Designing a nanobody against UPF0102 protein BN533_00655

A site built from both helix and strand poses a double chemical problem: backbone groups need precisely aligned hydrogen-bond partners, while nonpolar side chains must be covered without stranding nearby charges away from water. UPF0102 protein BN533_00655, from Phascolarctobacterium, presented such a site. All structures and binding effects described here were computed, and none was measured.

Target sequence: MTEARQRLGKKGEDAACAYLERKGYVICRRNYRCRYGEIDIIAAKGGELSFVEVKTRRNLNFGLPRLAVTYAKQQKIRSAALFYLQQENRHQQMLSFDVIEILVEGNVARLHHLPHCF

Starting nanobody: QVQLVESGGGLVQPGGSLRLSCAASGRGFSKLDMNWVRQPPGKGLEWVSGIDADRGKTVYADSVEGRFTIIRDNDKKMVYLQMTSLKTEDTAVYYCAKDPFFKGFLVLSDSSEGQGTQVTVSS

The predicted pose of the binder on its target:
């Protein structure tokens, strides 16, 4: 199960990056990790820097609730984002904390981009 | 960008035929690969057929090859799905989708899908 879940997550992150690029984002980093946490995708568009959490799952039921990013996870992402800004010497940036939710069924995926989600 | 509206669904008996239409509006339709996907009742999404922008090459899922034909008309900004020899298993909501496959996925985003059109194949 672990390998199958890892492959699903990697396909979802690849799809999210392709989506963001088609929407005009430049991908700055993928799988950024630091001592404070990790960020799946860091992308830039129009003077705004977006820190994106990707949630990927198989469709098991219709009408499943949207997966939430826990408060603890949100805080880790915010802390990692601040560290990233410091390391890249990027100050006074417009910031966005986004979720991309991907539901995969075979070779088709539904993607929902939720900008400014937290 | 391109907006998509599906139509032409309905109730048909097994062995019957139906033609679905996908009307596009906006700019850039002729440069987009186009696809049909479907969602049977209580099941997930299933890719049906695609047609590329470049040469009009068509591809079909094994389950529909020989029975369905995808057609595009760039002048009218239309994609069609001609369905023949329909089976009860073809019952589904059918969606027209823009964008190519990406690494084995056809990706539907909120801005790239229509409402769909219902096809019901029943005696």
């Amino acid at each position: 199960m672990t390998e199958a879940r890892q492959r699903l997550g990697k396909k979802g992150e690849d799809a999210a990056c392709a989506y963001l690029e088609r929407k005009g984002y430049v991908i700055c980093r993928r799988n950024y990790r630091c001592r404070y946490g990790e960020i799946d995708i860091i992308a830039a568009k129009g003077g705004e820097l977006s820190f994106v959490e990707v949630k990927t799952r198989r469709n098991l039921n219709f009408g499943l609730p949207r997966l939430a990013v826990t408060y603890a996870k949100q805080q880790k992402i915010r802390s990692a984002a601040l560290f990233y800004l410091q390391q890249e010497n990027r100050h006074q940036q417009m910031l966005s904390f986004d979720v991309i939710e991907i539901l995969v069924e075979g070779n088709v995926a539904r993607l929902h981009h939720l900008p400014h989600c937290f | 960008q391109v907006q998509l509206v599906e139509s032409g669904g309905g109730l048909v008996q097994p062995g019957g035929s139906l033609r679905l239409s996908c009307a596009a509006s906006g700019r850039g339709f002729s440069k987009l690969d186009m696809n049909w996907v479907r969602q049977p009742p209580g099941k997930g999404l299933e890719w049906v057929s695609g047609i590329d922008a470049d040469r009009g090459k068509t591809v079909y899922a094994d389950s529909v090859e020989g029975r369905f034909t995808i057609i595009r008309d760039n002048d009218k900004k239309m994609v069609y799905l001609q369905m023949t020899s329909l089976k009860t298993e073809d019952t589904a909501v059918y969606y027209c989708a823009k964008d190519p496959f990406f690494k084995g996925f056809l990706v539907l985003s909120d801005s790239s899908e229509g409402q769909g059109t219902q096809v019901t194949v029943s005696s």

Numbering ran sequentially along each chain, without an antibody scheme. Each step modified the best design so far, called the reference.

The first step, K57R/K103E/F105E, gave a predicted loss. Binder Lys103 had formed a salt bridge with target Asp14, and binder Phe105 had rested against target Lys11, Val104 and Asn107; binder Lys57 had no stable partner. The variant could not be placed reliably, perhaps because it brought an acid toward an acid and replaced a packing ring with a charge.

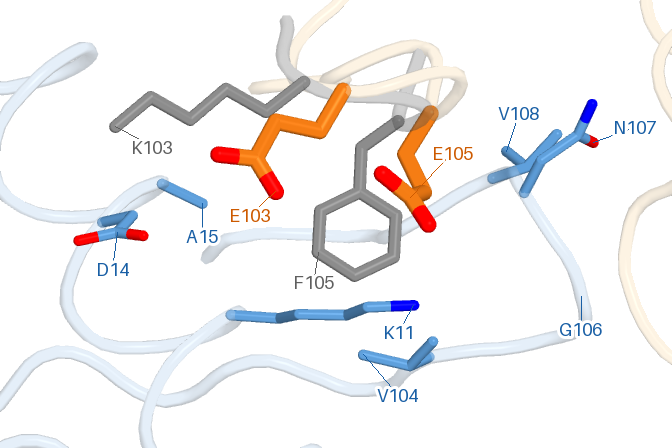
F105E and K103E are overlaid on the reference pose near target Lys11, Asp14 and Val104, with old side chains gray, new ones orange and target residues blue. These views use one predicted model apiece and draw its polar contacts as dashes; a bond that most other predictions lack is treated as absent in the text.

F101H/S111T was predicted to be harmless, though no improvement, and the reference stayed. Binder Phe101 had touched target Asn107, whereas histidine found no lasting contact, nor did either residue at binder position 111. Binder Lys103 also left target Asp14, and binder Phe105 left target Lys11, suggesting that these contacts were dispensable here.

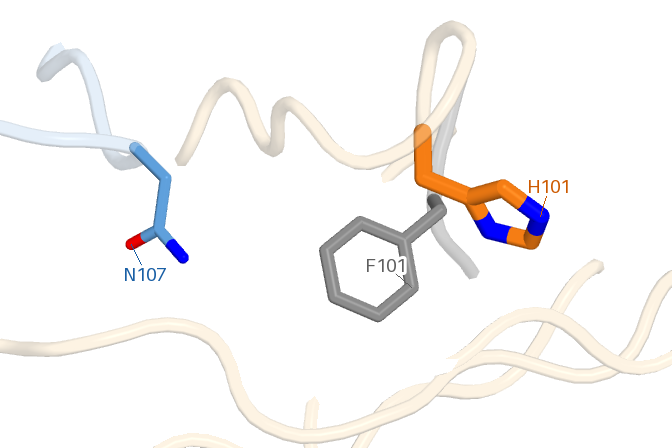
F101H is shown beside target Asn107.

With F102L/L108F, computed binding went down. Binder Phe102 had covered Asp14, Ala15 and Ala18 on the target helix, while binder Leu108 lay against target Val108 and made backbone hydrogen bonds to target Ala109 and Leu111. No dependable pose emerged. Both positions stayed hydrophobic, so shape probably mattered.

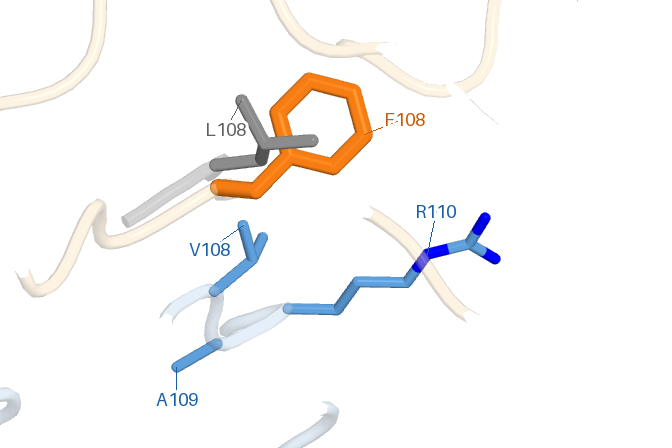
L108F is shown with target Val108, Ala109 and Arg110.

F105Q/S111D ranked lower. A polar amide replaced the ring that had met target Lys11, Val104 and Asn107, and an acid replaced binder Ser111, which had no regular contact. Lost packing was a plausible cause, although the variant's placement was uncertain.

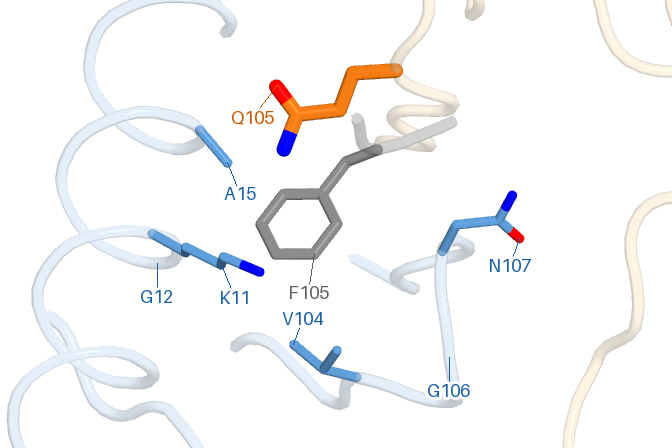
F105Q is overlaid on the reference pose near target Lys11, Val104 and Asn107.

F101R/S109I/S111M was predicted to impair binding. Binder Phe101 had contacted target Asn107, and the small binder Ser109 had fitted against target Tyr19. Isoleucine may have crowded that spot, but no trustworthy pose was available to separate the three effects.

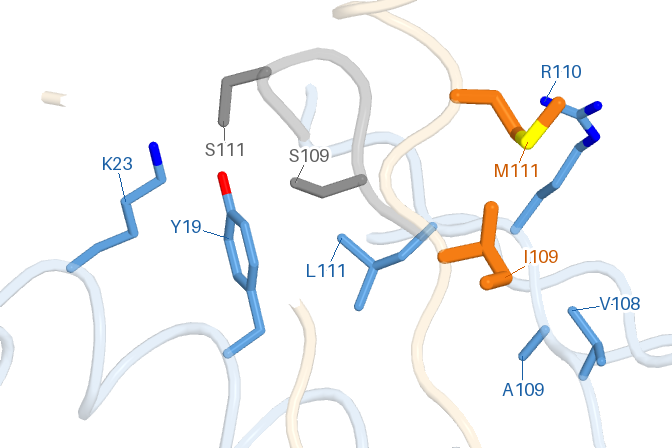
S109I and S111M are overlaid on the reference pose near target Tyr19, Lys23 and Arg110.

K103R/G104A/V107Y brought a predicted loss. Arginine kept the charge that had paired with target Asp14. However, binder Gly104, which grazed target Asn107, gave up flexibility, and binder Val107, which lay on target Leu111, became much larger. Either could have disturbed the loop, whose new contacts were unresolved.

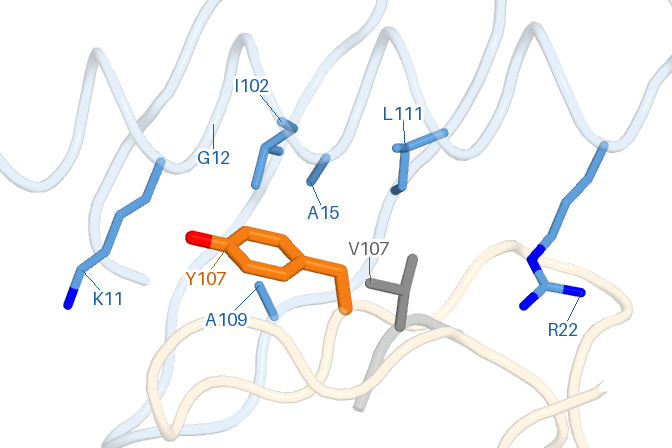
V107Y is shown among target Ala15, Ala109 and Leu111.

Computed binding fell with F105Q/V107S/S111G. The variant lacked the nonpolar side chains that had met target Val104 and Leu111, and it found no convincing pose. Polar replacements presumably covered those hydrophobic residues poorly.

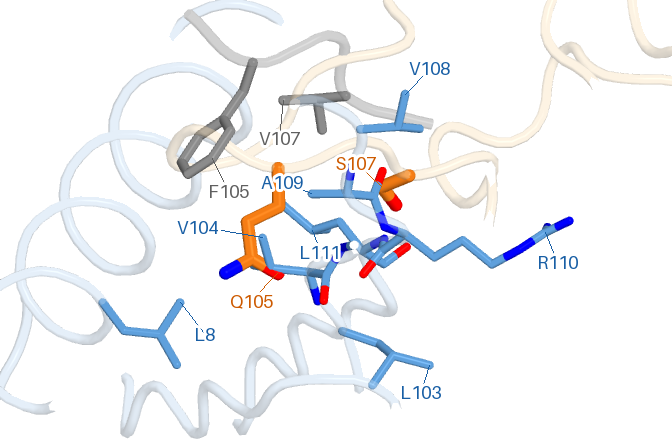
F105Q and V107S are overlaid on the reference pose near target Val104, Ala109 and Leu111.

D54I/P100F/L106Y produced a large predicted gain and became the reference. Binder Pro100 had made no persistent contact, but phenylalanine reached target Ala18, Tyr19 and Arg22, whose methyl group, ring and long side chain offered good surfaces for an aromatic partner. Binder Tyr106 kept the backbone hydrogen bonds to target Asn107 and Ala109, and binder position 54 remained without a partner.

The gain came despite the loss of the salt bridge from binder Glu113 to target Arg110 and some packing by binder Lys103 and Leu108. The new helix contact was the likeliest explanation, though this step did not isolate it.

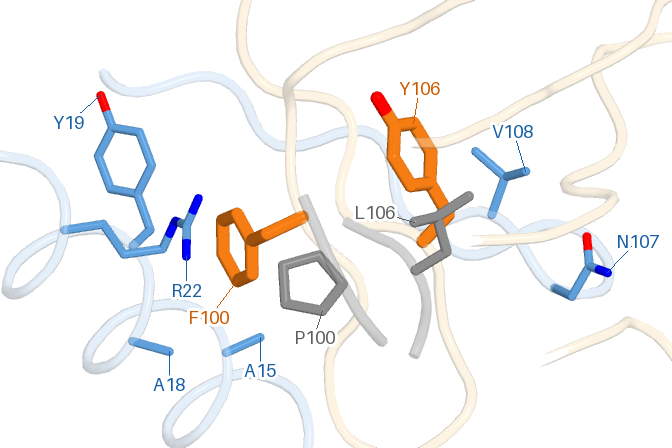
L106Y and P100F are shown with target Ala18, Tyr19, Arg22 and Asn107.

F100W/F105E/D110N ranked far below the new reference. It enlarged the ring on the target helix, put a charge where binder Phe105 had met target Val104 and Asn107, and neutralized binder Asp110, by then paired with target Lys23. With no reliable pose, any of these could have been responsible.

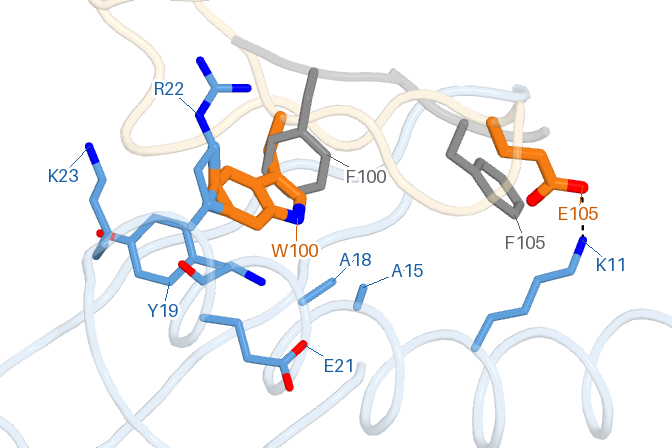
F100W and F105E are shown with target Lys11, Ala18, Tyr19 and Arg22.

F102K/F105Y was predicted to be very harmful. Lysine might have paired with target Asp14, but it was probably a poor substitute for a ring over target Ala15 and Ala18. Tyrosine added a hydroxyl to the ring that had touched target Val104. The resulting arrangement remained uncertain.

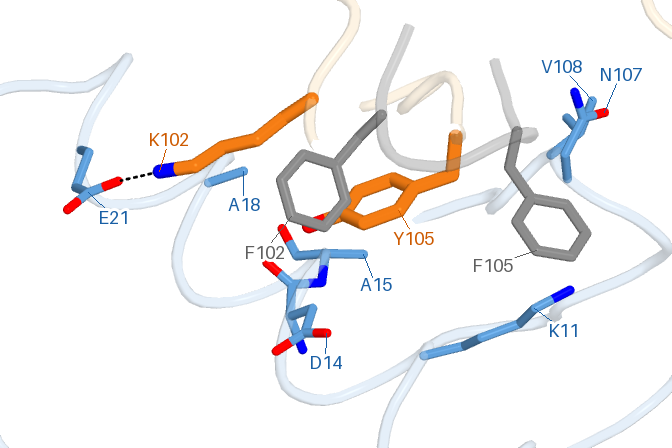
F105Y and F102K are shown with target Asp14, Ala15, Ala18 and Asn107.

Computed binding went up with V107I/L108R, and both substitutions were carried forward. Binder Ile107 stayed on target Leu111, perhaps filling the space better, and binder Tyr106 gained contact with target Val108. Binder Arg108 kept the backbone bonds to target Ala109 and Leu111, but placed a positive charge near target Arg110, where leucine had packed. That normally unfavorable pairing did not explain the gain.

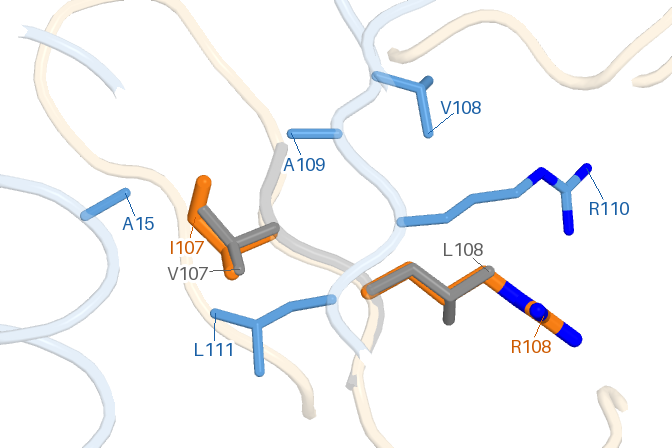
L108R and V107I are shown with target Val108, Arg110 and Leu111.

F102H/R108N ranked lower. Binder Asn108 preserved the backbone bonds and removed the like-charge pairing, but binder His102 touched only target Ala18, where phenylalanine had also covered target Asp14 and Ala15. Although binder Ile107 now reached target Ala15, the smaller, more polar ring may have cost more than was recovered.

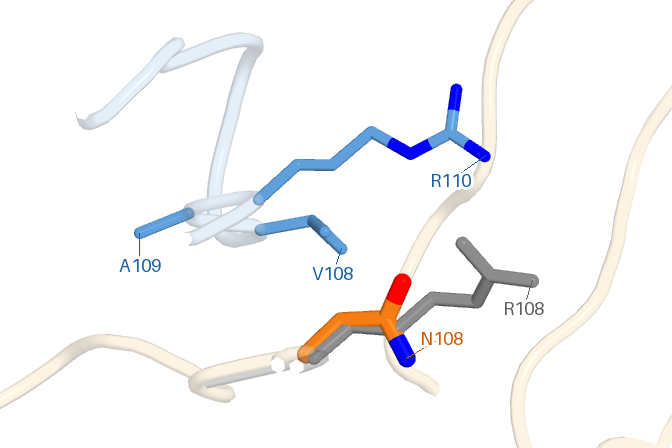
R108N is shown beside target Val108, Ala109 and Arg110.

A large predicted loss followed K103L/R108L. The charge that paired with target Asp14 was gone, and no clear pose remained. The contacts did not fully explain the size of the loss: that bridge had vanished harmlessly in the second step, and earlier references had carried leucine at binder position 108.

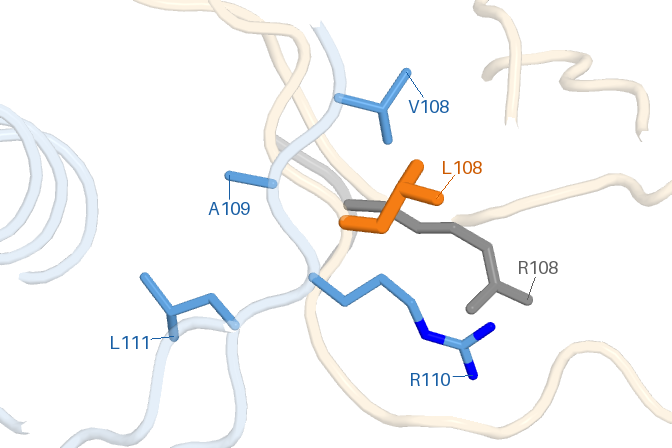
R108L is shown with target Val108, Arg110 and Leu111.

F100D/F102S/I107F was predicted to impair binding severely. Both binder rings spanning the target helix from Asp14 to Arg22 became small polar groups, while the side chain on target Leu111 grew. The variant could not be positioned with confidence, plausibly because so much helix packing had been removed.

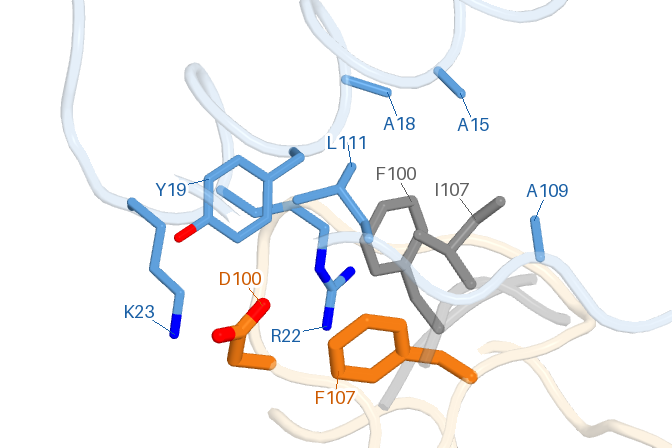
I107F and F100D are overlaid on the reference pose near target Tyr19, Arg22 and Leu111.

With K103E/I107P/R108L, computed binding dropped sharply. The charge facing target Asp14 was reversed, and proline replaced the isoleucine on target Leu111, between two binder residues that hydrogen-bonded to the target backbone. Proline may have distorted that pairing, though no secure pose showed it.

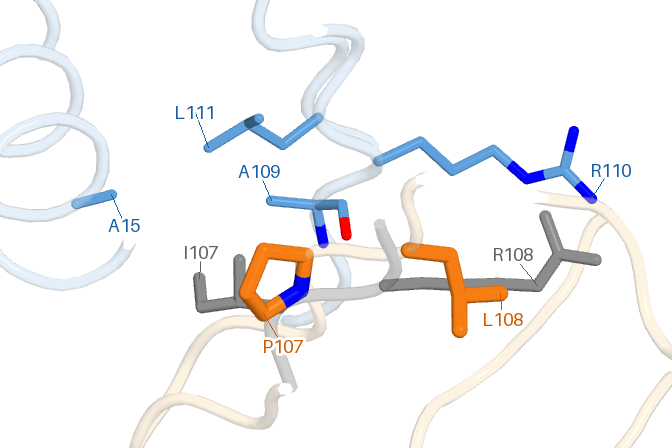
R108L and I107P are shown with target Ala109, Arg110 and Leu111.

F105I/R108L/D110T ranked far lower. Binder Asp110 only brushed target Lys23 in this reference, so losing the ring on target Val104 and Asn107, or losing binder Arg108, seemed a likelier cause. The new contacts could not be established.

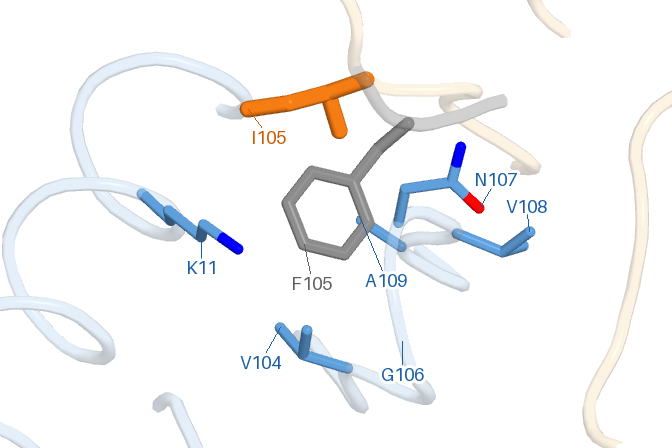
F105I is shown near target Lys11, Val104 and Asn107.

F100P/D110E was predicted to be harmful. Binder Glu110 formed a salt bridge with target Lys23, but binder Pro100 reached only target Arg22, abandoning target Ala18 and Tyr19. Target Ala15 also passed from binder Phe102 to binder Ile107. The added bridge apparently could not repay the missing ring.

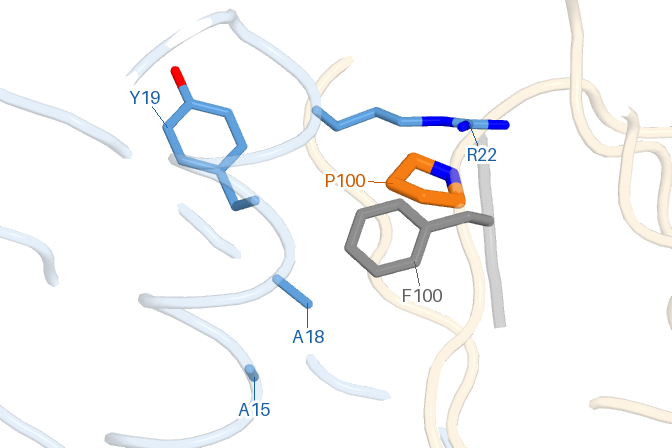
F100P is shown with target Ala18, Tyr19 and Arg22.

Y106W was predicted to improve binding and was kept. Like tyrosine, tryptophan made backbone bonds to target Asn107 and Ala109 and leaned on target Val108. As the only substitution, it earned the credit. Its contacts were unchanged, so better coverage by the broader ring remained an inference.

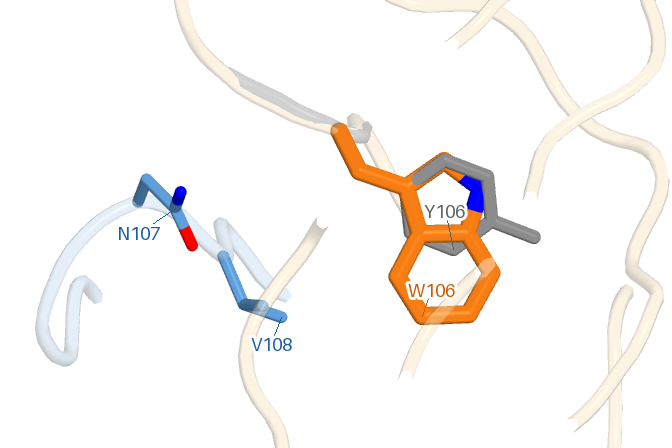
Y106W is shown beside target Asn107 and Val108.

This design was the best overall and ranked far above the start, from which it differed by D54I/P100F/L106W/V107I/L108R.

Final nanobody: QVQLVESGGGLVQPGGSLRLSCAASGRGFSKLDMNWVRQPPGKGLEWVSGIDAIRGKTVYADSVEGRFTIIRDNDKKMVYLQMTSLKTEDTAVYYCAKDFFFKGFWIRSDSSEGQGTQVTVSS

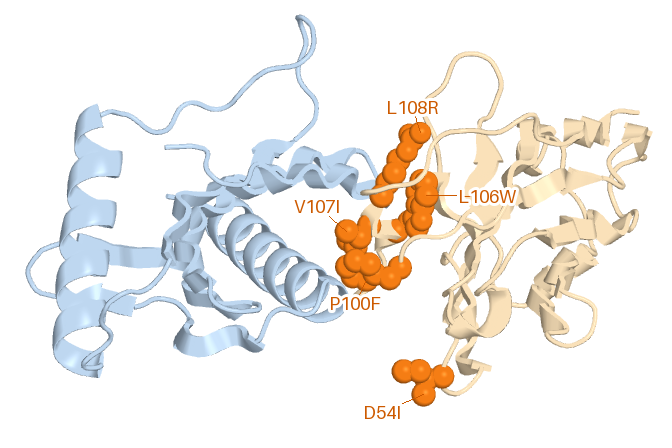
The final complex is shown with the target pale blue, the binder pale orange and side chains that differ from the start as orange spheres.

The predictions favored a binder loop that covered the target helix with rings while pairing with the target strand. On the helix, this meant binder Phe100 over target Ala18, Tyr19 and Arg22, and binder Phe102 over target Asp14, Ala15 and Ala18. Along the strand, binder positions 106 and 108 supplied backbone hydrogen bonds, with tryptophan preferred at the first and arginine, never tested alone, retained at the second. Binder Phe105 on target Val104, an aliphatic Ile107 on target Leu111 and a small Ser109 beside target Tyr19 completed the loop's packing.

Around this core, binder Asp33, Lys103 and Asp110 formed modelled salt bridges with target Arg22, Asp14 and Lys23, respectively, and binder Trp47 engaged target Asn107. The predictions disfavored variants that replaced the phenylalanines at binder positions 100, 102 or 105, gave up binder Lys103, or put a polar residue, an aromatic ring or proline at binder position 107, although each of those warnings came from substitutions made in combination.